Designing a minibinder for a CENP-V/GFA domain protein

The target is a CENP-V/GFA domain-containing protein from an unclassified Agarivorans.

Target sequence: MIDLALRCHCGKIEGVVKQVSANSCNRMACYCKDCRRFANHLSADSNTLNEYGGTELYQVAPNSLRITQGAEHLACLRLKRKGIYRWYSACCNTPIANTVSIKLPFVSVFHDFVAEGQQPDLNLGKSLGAVHSDQALKPLPEHLQGLSQRKIVVKTVLKLLLWKLTGKGRPSPFFEDLGRAKVKPIILED

Starting minibinder: MSKLLTEAEFREIFDEILDGGDDDFSPEDRAYIKNNPLFYDRLWRAYKNGTLFDLLFDDDILADQ

Co-folded model of the target and the binder:
């Protein structure tokens, strides 16, 4: 169990995931078009996407994540009016997190926001695998697929249900308790 | 198109995930889930009905409704 250090590329935003371990984190790669569009919007030269067009995510309980410095540089966008809330650094366009609302008790942190030297494979265990792999830019090799979709869904939903019922959704670093996003999102429209 | 799991198959996956070791769930969390049979019952019902994410939005999910 460790405190996972978080830092945007330029260093102005810092944060931490407190007392995280393999059993308090769902690691996965998401290949959905929207996650890829978000990454591409932030930078034409982004190294956020892997070779297959996926983003690496660390799903953690909202009450374990704190922004410790530079919160004034935090920005939020939604790809469409009814899209999820996507957080990034305004100072250097580092992708930070995907969130849904105060009611859904997770924050999906981008690997880009995990500070260097944290050794997540040693401290947080291995990835569950790929979600939305049918939307990858090219067919995924077997070692990136991971667990079956059914096992990934059951495991992640069970964990989120546990977090909801044990009160780990609040306080949130990204939403006020009544549900307003702490930063007004920019809506890109498609 | 995936075929829906039978209840026996779903229970087997649930038990496998829950008992997959301390990297999956802490001993305390595993005990909490096992001592609250509504975890399984509500998860199974939501899986069968295609409403898993609706569970996450319900603030009274373990209350007997």

All structures and binding effects here are computed with a model, not measured.

What happens when the binder takes Leu5→Tyr and Asp58→Gln? The predicted binding is essentially unchanged. Both positions lie in loops. Tyr5 rests against the target's Arg150 as leucine did, and Gln58, like the aspartate, only grazes the target's Lys164. Neither gains a partner, and the starting design remains the template, the best design so far on which each step is built.

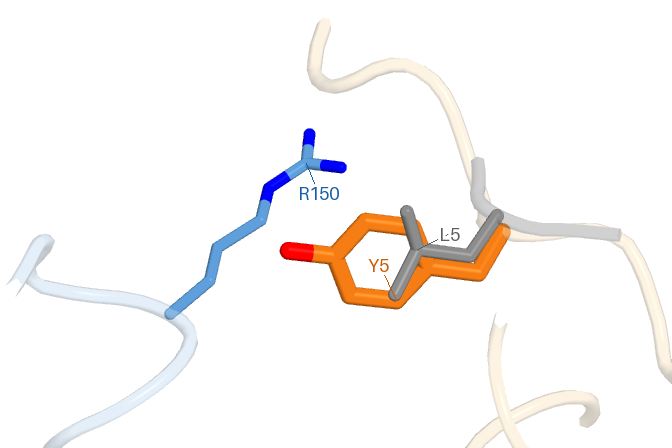
Leu5→Tyr beside the target's Arg150, with the old side chain in gray, the new one in orange and target residues in blue. Throughout, dashed lines are the polar contacts of just the one model drawn; the text follows the consensus of the predictions, so the two can differ.

How do Ser2→Arg and Lys3→Pro, in the binder's opening loop, compare? By the score, they are level with the template and are not kept. Arg2 lies against the target's Arg150, which serine hardly reached, but the added contact brings two positive charges together, so the effects may cancel. Pro3 preserves the hydrogen bond to Arg150, which uses the binder's backbone and does not need a lysine side chain.

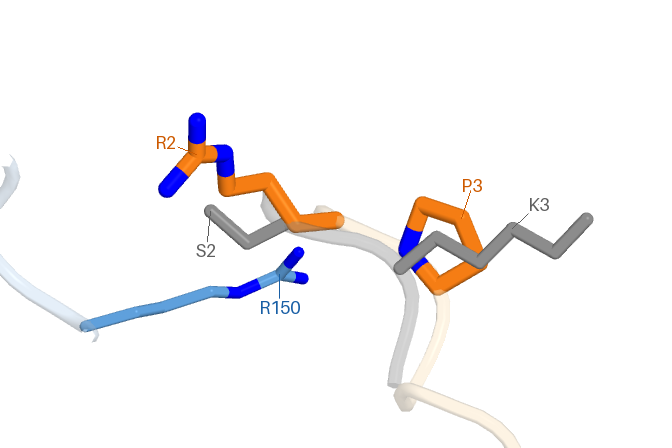
Ser2→Arg and Lys3→Pro next to the target's Arg150.

What does Asp23→Ile do in the loop after the binder's first helix? The variant is far less likely to bind, by the model, and is dropped. Asp23 sits against the target's Ala22 and makes a backbone-to-backbone hydrogen bond with the target's Asn23. With isoleucine, the model cannot place the binder reliably, so there are no new contacts to interpret. A branched, greasy side chain may disfavor the shape this polar loop needs.

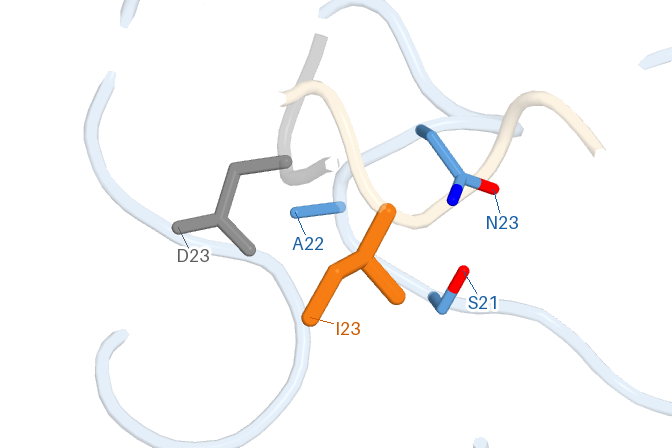
Asp23→Ile, with the variant laid onto the earlier pose, near the target's Ser21, Ala22 and Asn23.

How does the binder respond to Lys34→Ala with Phe57→Trp? The pair is predicted to strengthen binding, and both replacements enter the template. Position 34, in helix 2, has no lasting target contact in either form. In helix 4, Phe57 lies against the target's Lys103 and Leu104, and the larger tryptophan ring reaches Val100 as well. Elsewhere, the binder's Asp22 trades its hydrogen bond to the target's Asn23 for a salt bridge with Lys155. Wider nonpolar coverage is a plausible explanation, but this step cannot separate the two replacements.

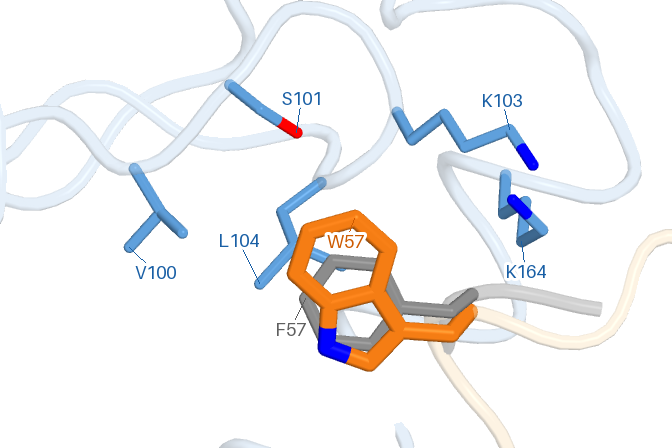
Phe57→Trp among the target's Val100, Ser101, Lys103, Leu104 and Lys164.

And Gly20→Asn, in the binder's loop after helix 1? This design is inferior by the score, so glycine stays. Neither residue touches the target consistently, yet the nearby binder residue Asp24 loses its backbone hydrogen bond to the target's Lys159. Glycine permits backbone angles that other residues find harder to adopt, so the cost may come through the shape of the loop.

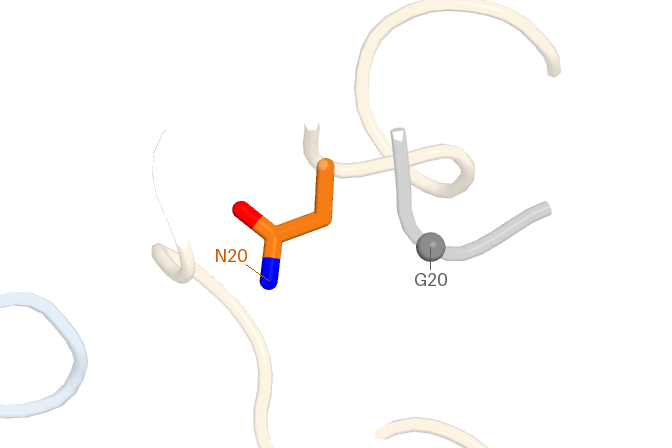
Gly20→Asn, with no target residue close enough to be drawn.

What is the effect of Ser2→Trp near the start of the binder? The model predicts weaker binding, and the template keeps its serine. Despite its size, tryptophan only brushes the target's Arg150, just as serine does. The contacts do not explain the decline, and bulk alone is a poor explanation because arginine was tolerated here alongside Pro3.

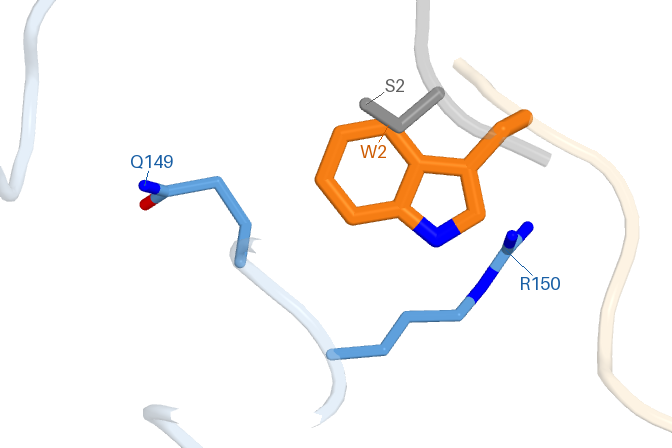
Ser2→Trp near the target's Gln149 and Arg150.

Where do Ile13→Gln and Phe53→Pro leave the design? It is about as likely to bind as the template, by the model, and is set aside. In helix 1, isoleucine touches the target's Lys151, while glutamine touches both Lys151 and Arg150, a reasonable setting for a polar side chain. Position 53, in helix 4, makes no sustained contact before or after. The binder's Tyr47 and Leu52 add contacts, but its Lys3 loses the backbone bond to the target's Arg150, so gains and losses may balance.

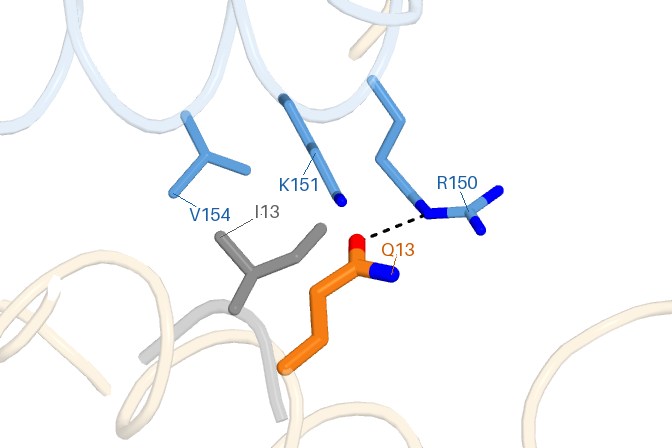
Ile13→Gln beside the target's Arg150, Lys151 and Val154.

What follows from Tyr32→Arg in the binder's second helix? The result is superior by the score and becomes the template. Tyrosine lay against the target's Leu162 and Leu165, whereas arginine only skims Leu165 and Thr166. The binder also shifts on the target. Its Leu5 now meets the target's Lys151 and Val154, and its Phe10 meets Leu158, while its Asp22 and Asp24 give up salt bridges to the target's Lys155. Since arginine itself touches so little, the benefit probably comes from the new seating.

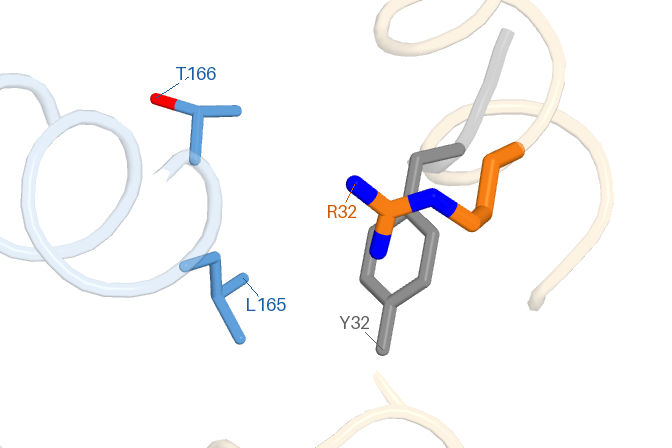
Tyr32→Arg near the target's Leu165 and Thr166, with the old binder laid onto the new pose.

How does the binder fare with Phe25→Trp and Leu52→Lys? Together they are predicted to weaken binding greatly, and neither is retained. The loop residue Phe25 fits against the target's Leu162, Trp163, Thr166 and Lys168. The pose moves again, and tryptophan ends up on Leu158, Lys159 and Leu162. In helix 4, Leu52 covered the target's Val157, Leu158 and Leu161, but lysine, whose charge is poorly suited to that greasy patch, holds none of them. Either disruption could account for the loss.

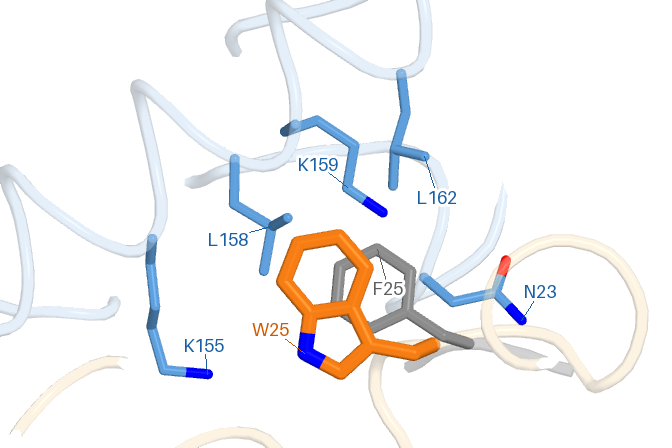
Phe25→Trp near the target's Asn23, Lys155, Leu158, Lys159 and Leu162, with the old binder laid onto the new pose.

What about Ile33→Glu in the binder's helix 2? By the model, binding becomes much less likely, so isoleucine stays. It presses against the target's Leu162, while glutamate loses that contact and scarcely reaches Leu165. The binder's Glu16 gains a salt bridge to the target's Lys155, but its loop at positions 23 to 25 loses several contacts. Although the target's helix is rich in lysine, this spot is lined with leucines and seems to need a nonpolar partner.

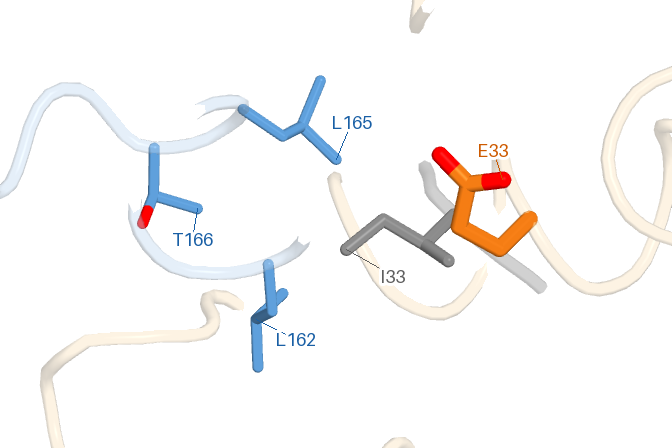
Ile33→Glu facing the target's Leu162, Leu165 and Thr166.

What do Phe39→Tyr and Ala63→Leu bring? They make no clear difference to predicted binding, and the template stands. In helix 3, phenylalanine touches the target's Leu162 and Leu165, while tyrosine keeps only Leu165. The binder's Ile17 picks up Leu162, which may compensate. Position 63, in the binder's tail, stays clear of the target with either side chain.

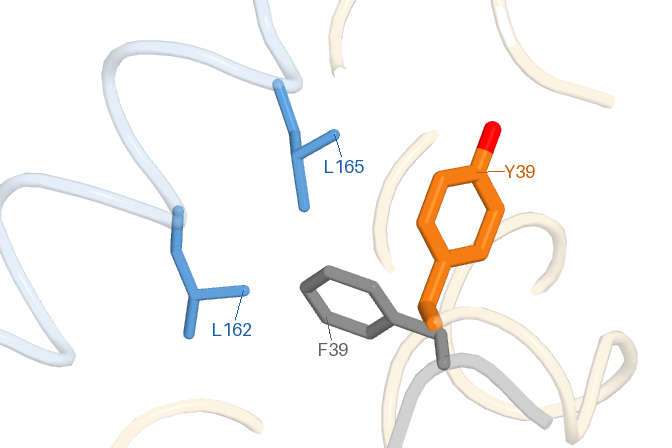
Phe39→Tyr beside the target's Leu162 and Leu165.

How does the model judge Glu16→Phe with Phe53→Leu? It rates the variant inferior by the score, and both are discarded. Glu16, in helix 1, has no stable contact in this template, and phenylalanine settles against the target's Lys155, though it cannot form a salt bridge. Phe53, which now touches the target's Leu104, gives way to a leucine on Val157. The binder's Asp23 also loses hydrogen bonds to the target's Ser21 and Asn23. Those losses may outweigh new salt bridges elsewhere, but neither replacement can be singled out.

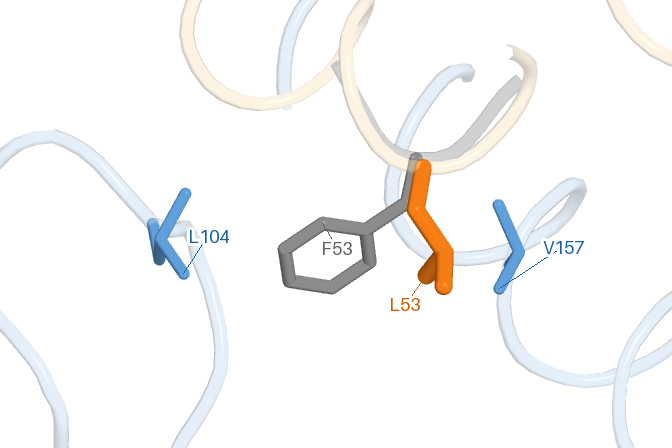
Phe53→Leu near the target's Leu104 and Val157.

What comes of Ile17→Ala and Asp24→Glu? This binder is more likely to bind, by the model, and takes over as the template. In helix 1, Ile17 lay across the target's Lys155, Leu158 and Lys159, whereas alanine makes a backbone hydrogen bond to Lys159. In the loop, Glu24 retains aspartate's hydrogen bonds to the target's Trp163 and Lys168 and adds a salt bridge to Lys159. The binder's Glu16 also bonds to the target's Asn23 and Lys155. A smaller residue and a longer acid may together allow a better polar fit, though their shares are unknown.

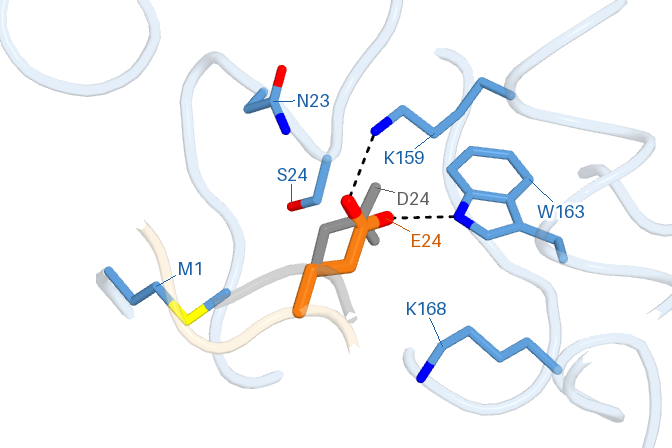
Asp24→Glu among the target's Asn23, Ser24, Lys159, Trp163 and Lys168.

Does Leu62→Phe in the binder's tail matter? The design is comparable by the score, so leucine remains. Both side chains rest on the target's Leu165. The aromatic ring finds no additional partner, suggesting that leucine already supplies the nonpolar contact available here.

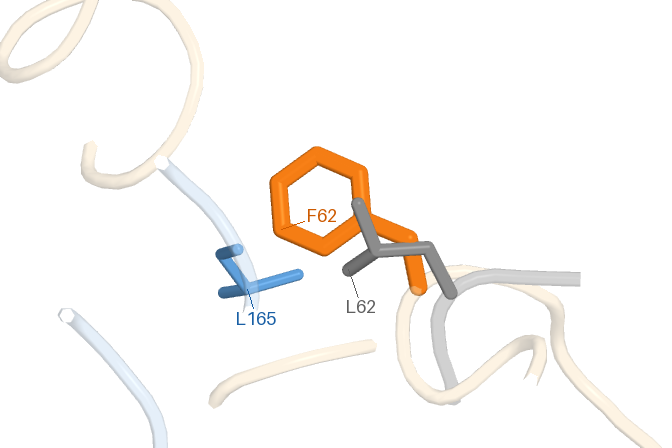
Leu62→Phe against the target's Leu165.

What happens with Glu9→Gln and Glu24→Val? Predicted binding weakens sharply, and the template keeps both glutamates. Glu9, in helix 1, was only marginally in touch with the target's Lys151, and glutamine has no regular contact. Val24 holds on to the target's Ser24 and the backbone bond to Lys168, but it cannot make the salt bridge to Lys159 or the hydrogen bond to Trp163. Those missing bonds are the likelier cause, although both replacements remove a negative charge facing a positive surface.

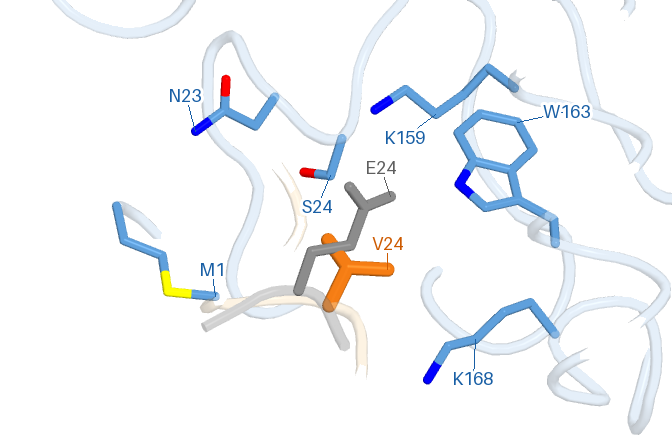
Glu24→Val among the target's Asn23, Ser24, Lys159, Trp163 and Lys168.

How do Ile33→Ala and Leu56→Ile play out? The variant is far inferior by the score and goes no further. In helix 2, Ile33 now sits on the target's Leu162 and Leu165, which alanine can hardly reach. In helix 4, Ile56 keeps leucine's contacts with the target's Leu104, Leu160 and Leu161 and its backbone bond to Lys164, but loses Val157. Both replacements thin the nonpolar interface. The earlier glutamate result points toward position 33, without clearing position 56.

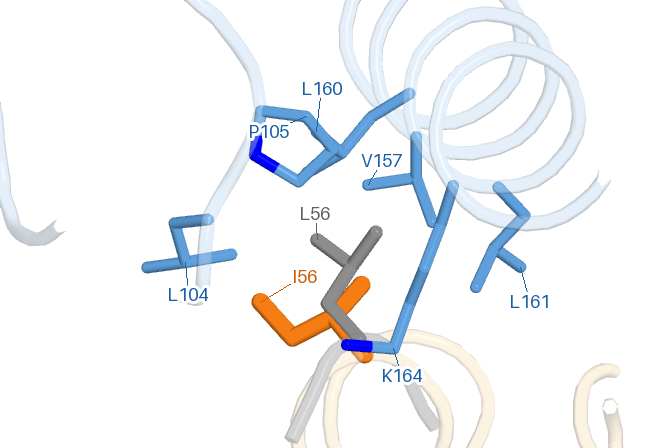
Leu56→Ile among the target's Leu104, Val157, Leu160, Leu161 and Lys164.

What does Ala17→Gly change in the binder's first helix? The likelihood of binding stays much the same, by the model, and alanine is kept. Glycine makes the same backbone hydrogen bond to the target's Lys159. In this pose, the main chain appears to do the work at position 17.

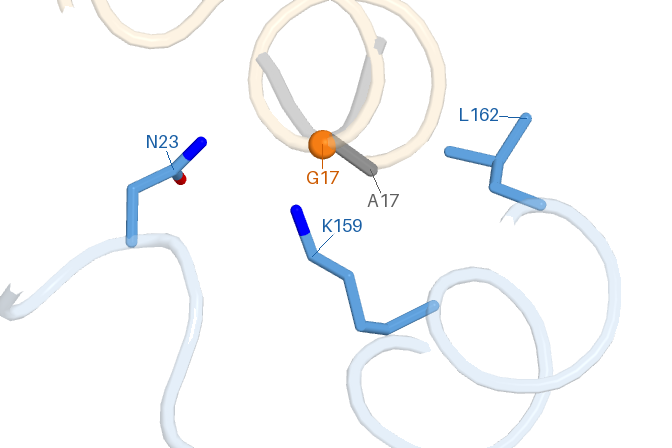
Ala17→Gly near the target's Asn23, Lys159 and Leu162.

What is the result of Arg30→Lys with Trp57→Phe? Binding is predicted to hold roughly steady, and the template is unchanged. Neither residue at position 30, in helix 2, engages the target. Phe57 keeps the target's Leu104 but gives up tryptophan's contacts with Val100 and Lys103. Those extra contacts seem dispensable in this setting, a reason for caution in crediting tryptophan with the earlier gain.

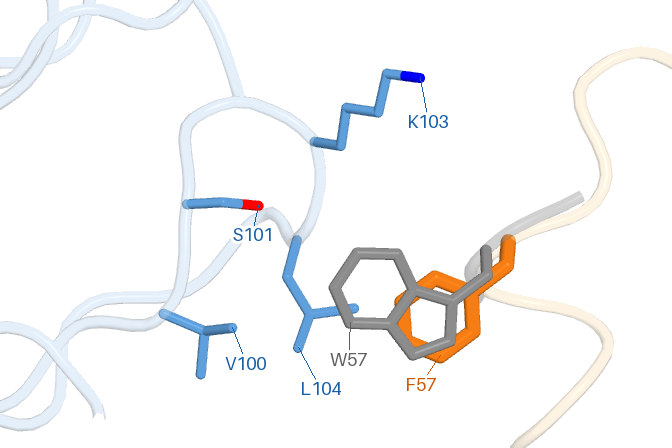
Trp57→Phe beside the target's Val100, Ser101, Lys103 and Leu104.

The best design overall carries Ile17→Ala, Asp24→Glu, Tyr32→Arg, Lys34→Ala and Phe57→Trp. It is far more likely to bind than the starting design, by the model, and its interface is predicted with confidence.

Final minibinder: MSKLLTEAEFREIFDEALDGGDDEFSPEDRARIANNPLFYDRLWRAYKNGTLFDLLWDDDILADQ

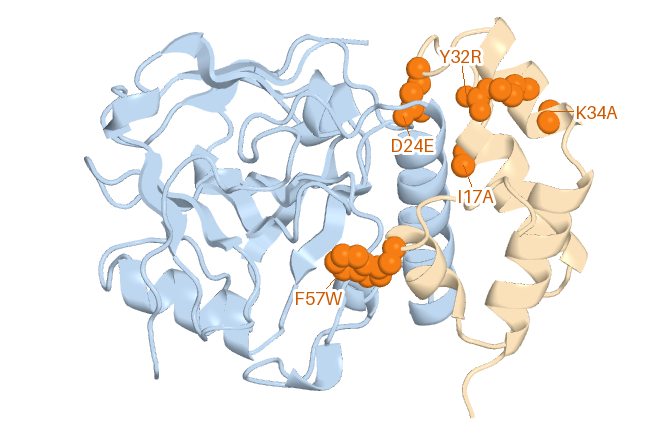
The final complex, with the target in pale blue, the binder in pale orange and side chains that differ from the start as orange spheres.

The predictions favor a binder that covers the nonpolar face of the target's helix from Val154 to Leu165. Binder residues Leu5, Phe10, Phe25, Ile33, Leu52 and Leu56 provide much of that cover, with the clearest case for a sizable hydrophobic side chain at 33. Either phenylalanine or tryptophan at binder position 57 serves the target's neighboring Leu104.

Around that face, the predictions favor acids paired with the target's lysines: binder Glu24 with Lys159 and also Trp163, Glu16 with Lys155, and Asp59 with Lys103. They also favor arginine at binder position 32, whose final contact is a hydrogen bond to the backbone of the target's Leu165, and accept alanine or glycine at 17. The binder's loop does best in the model with Gly20 and Asp23 intact. Glutamate at 33, isoleucine at 23, asparagine at 20 and tryptophan at 2 are each disfavored. On the less certain evidence of paired replacements, so are lysine at 52, a larger ring at 25, alanine at 33, isoleucine at 56 and loss of the acid at 24.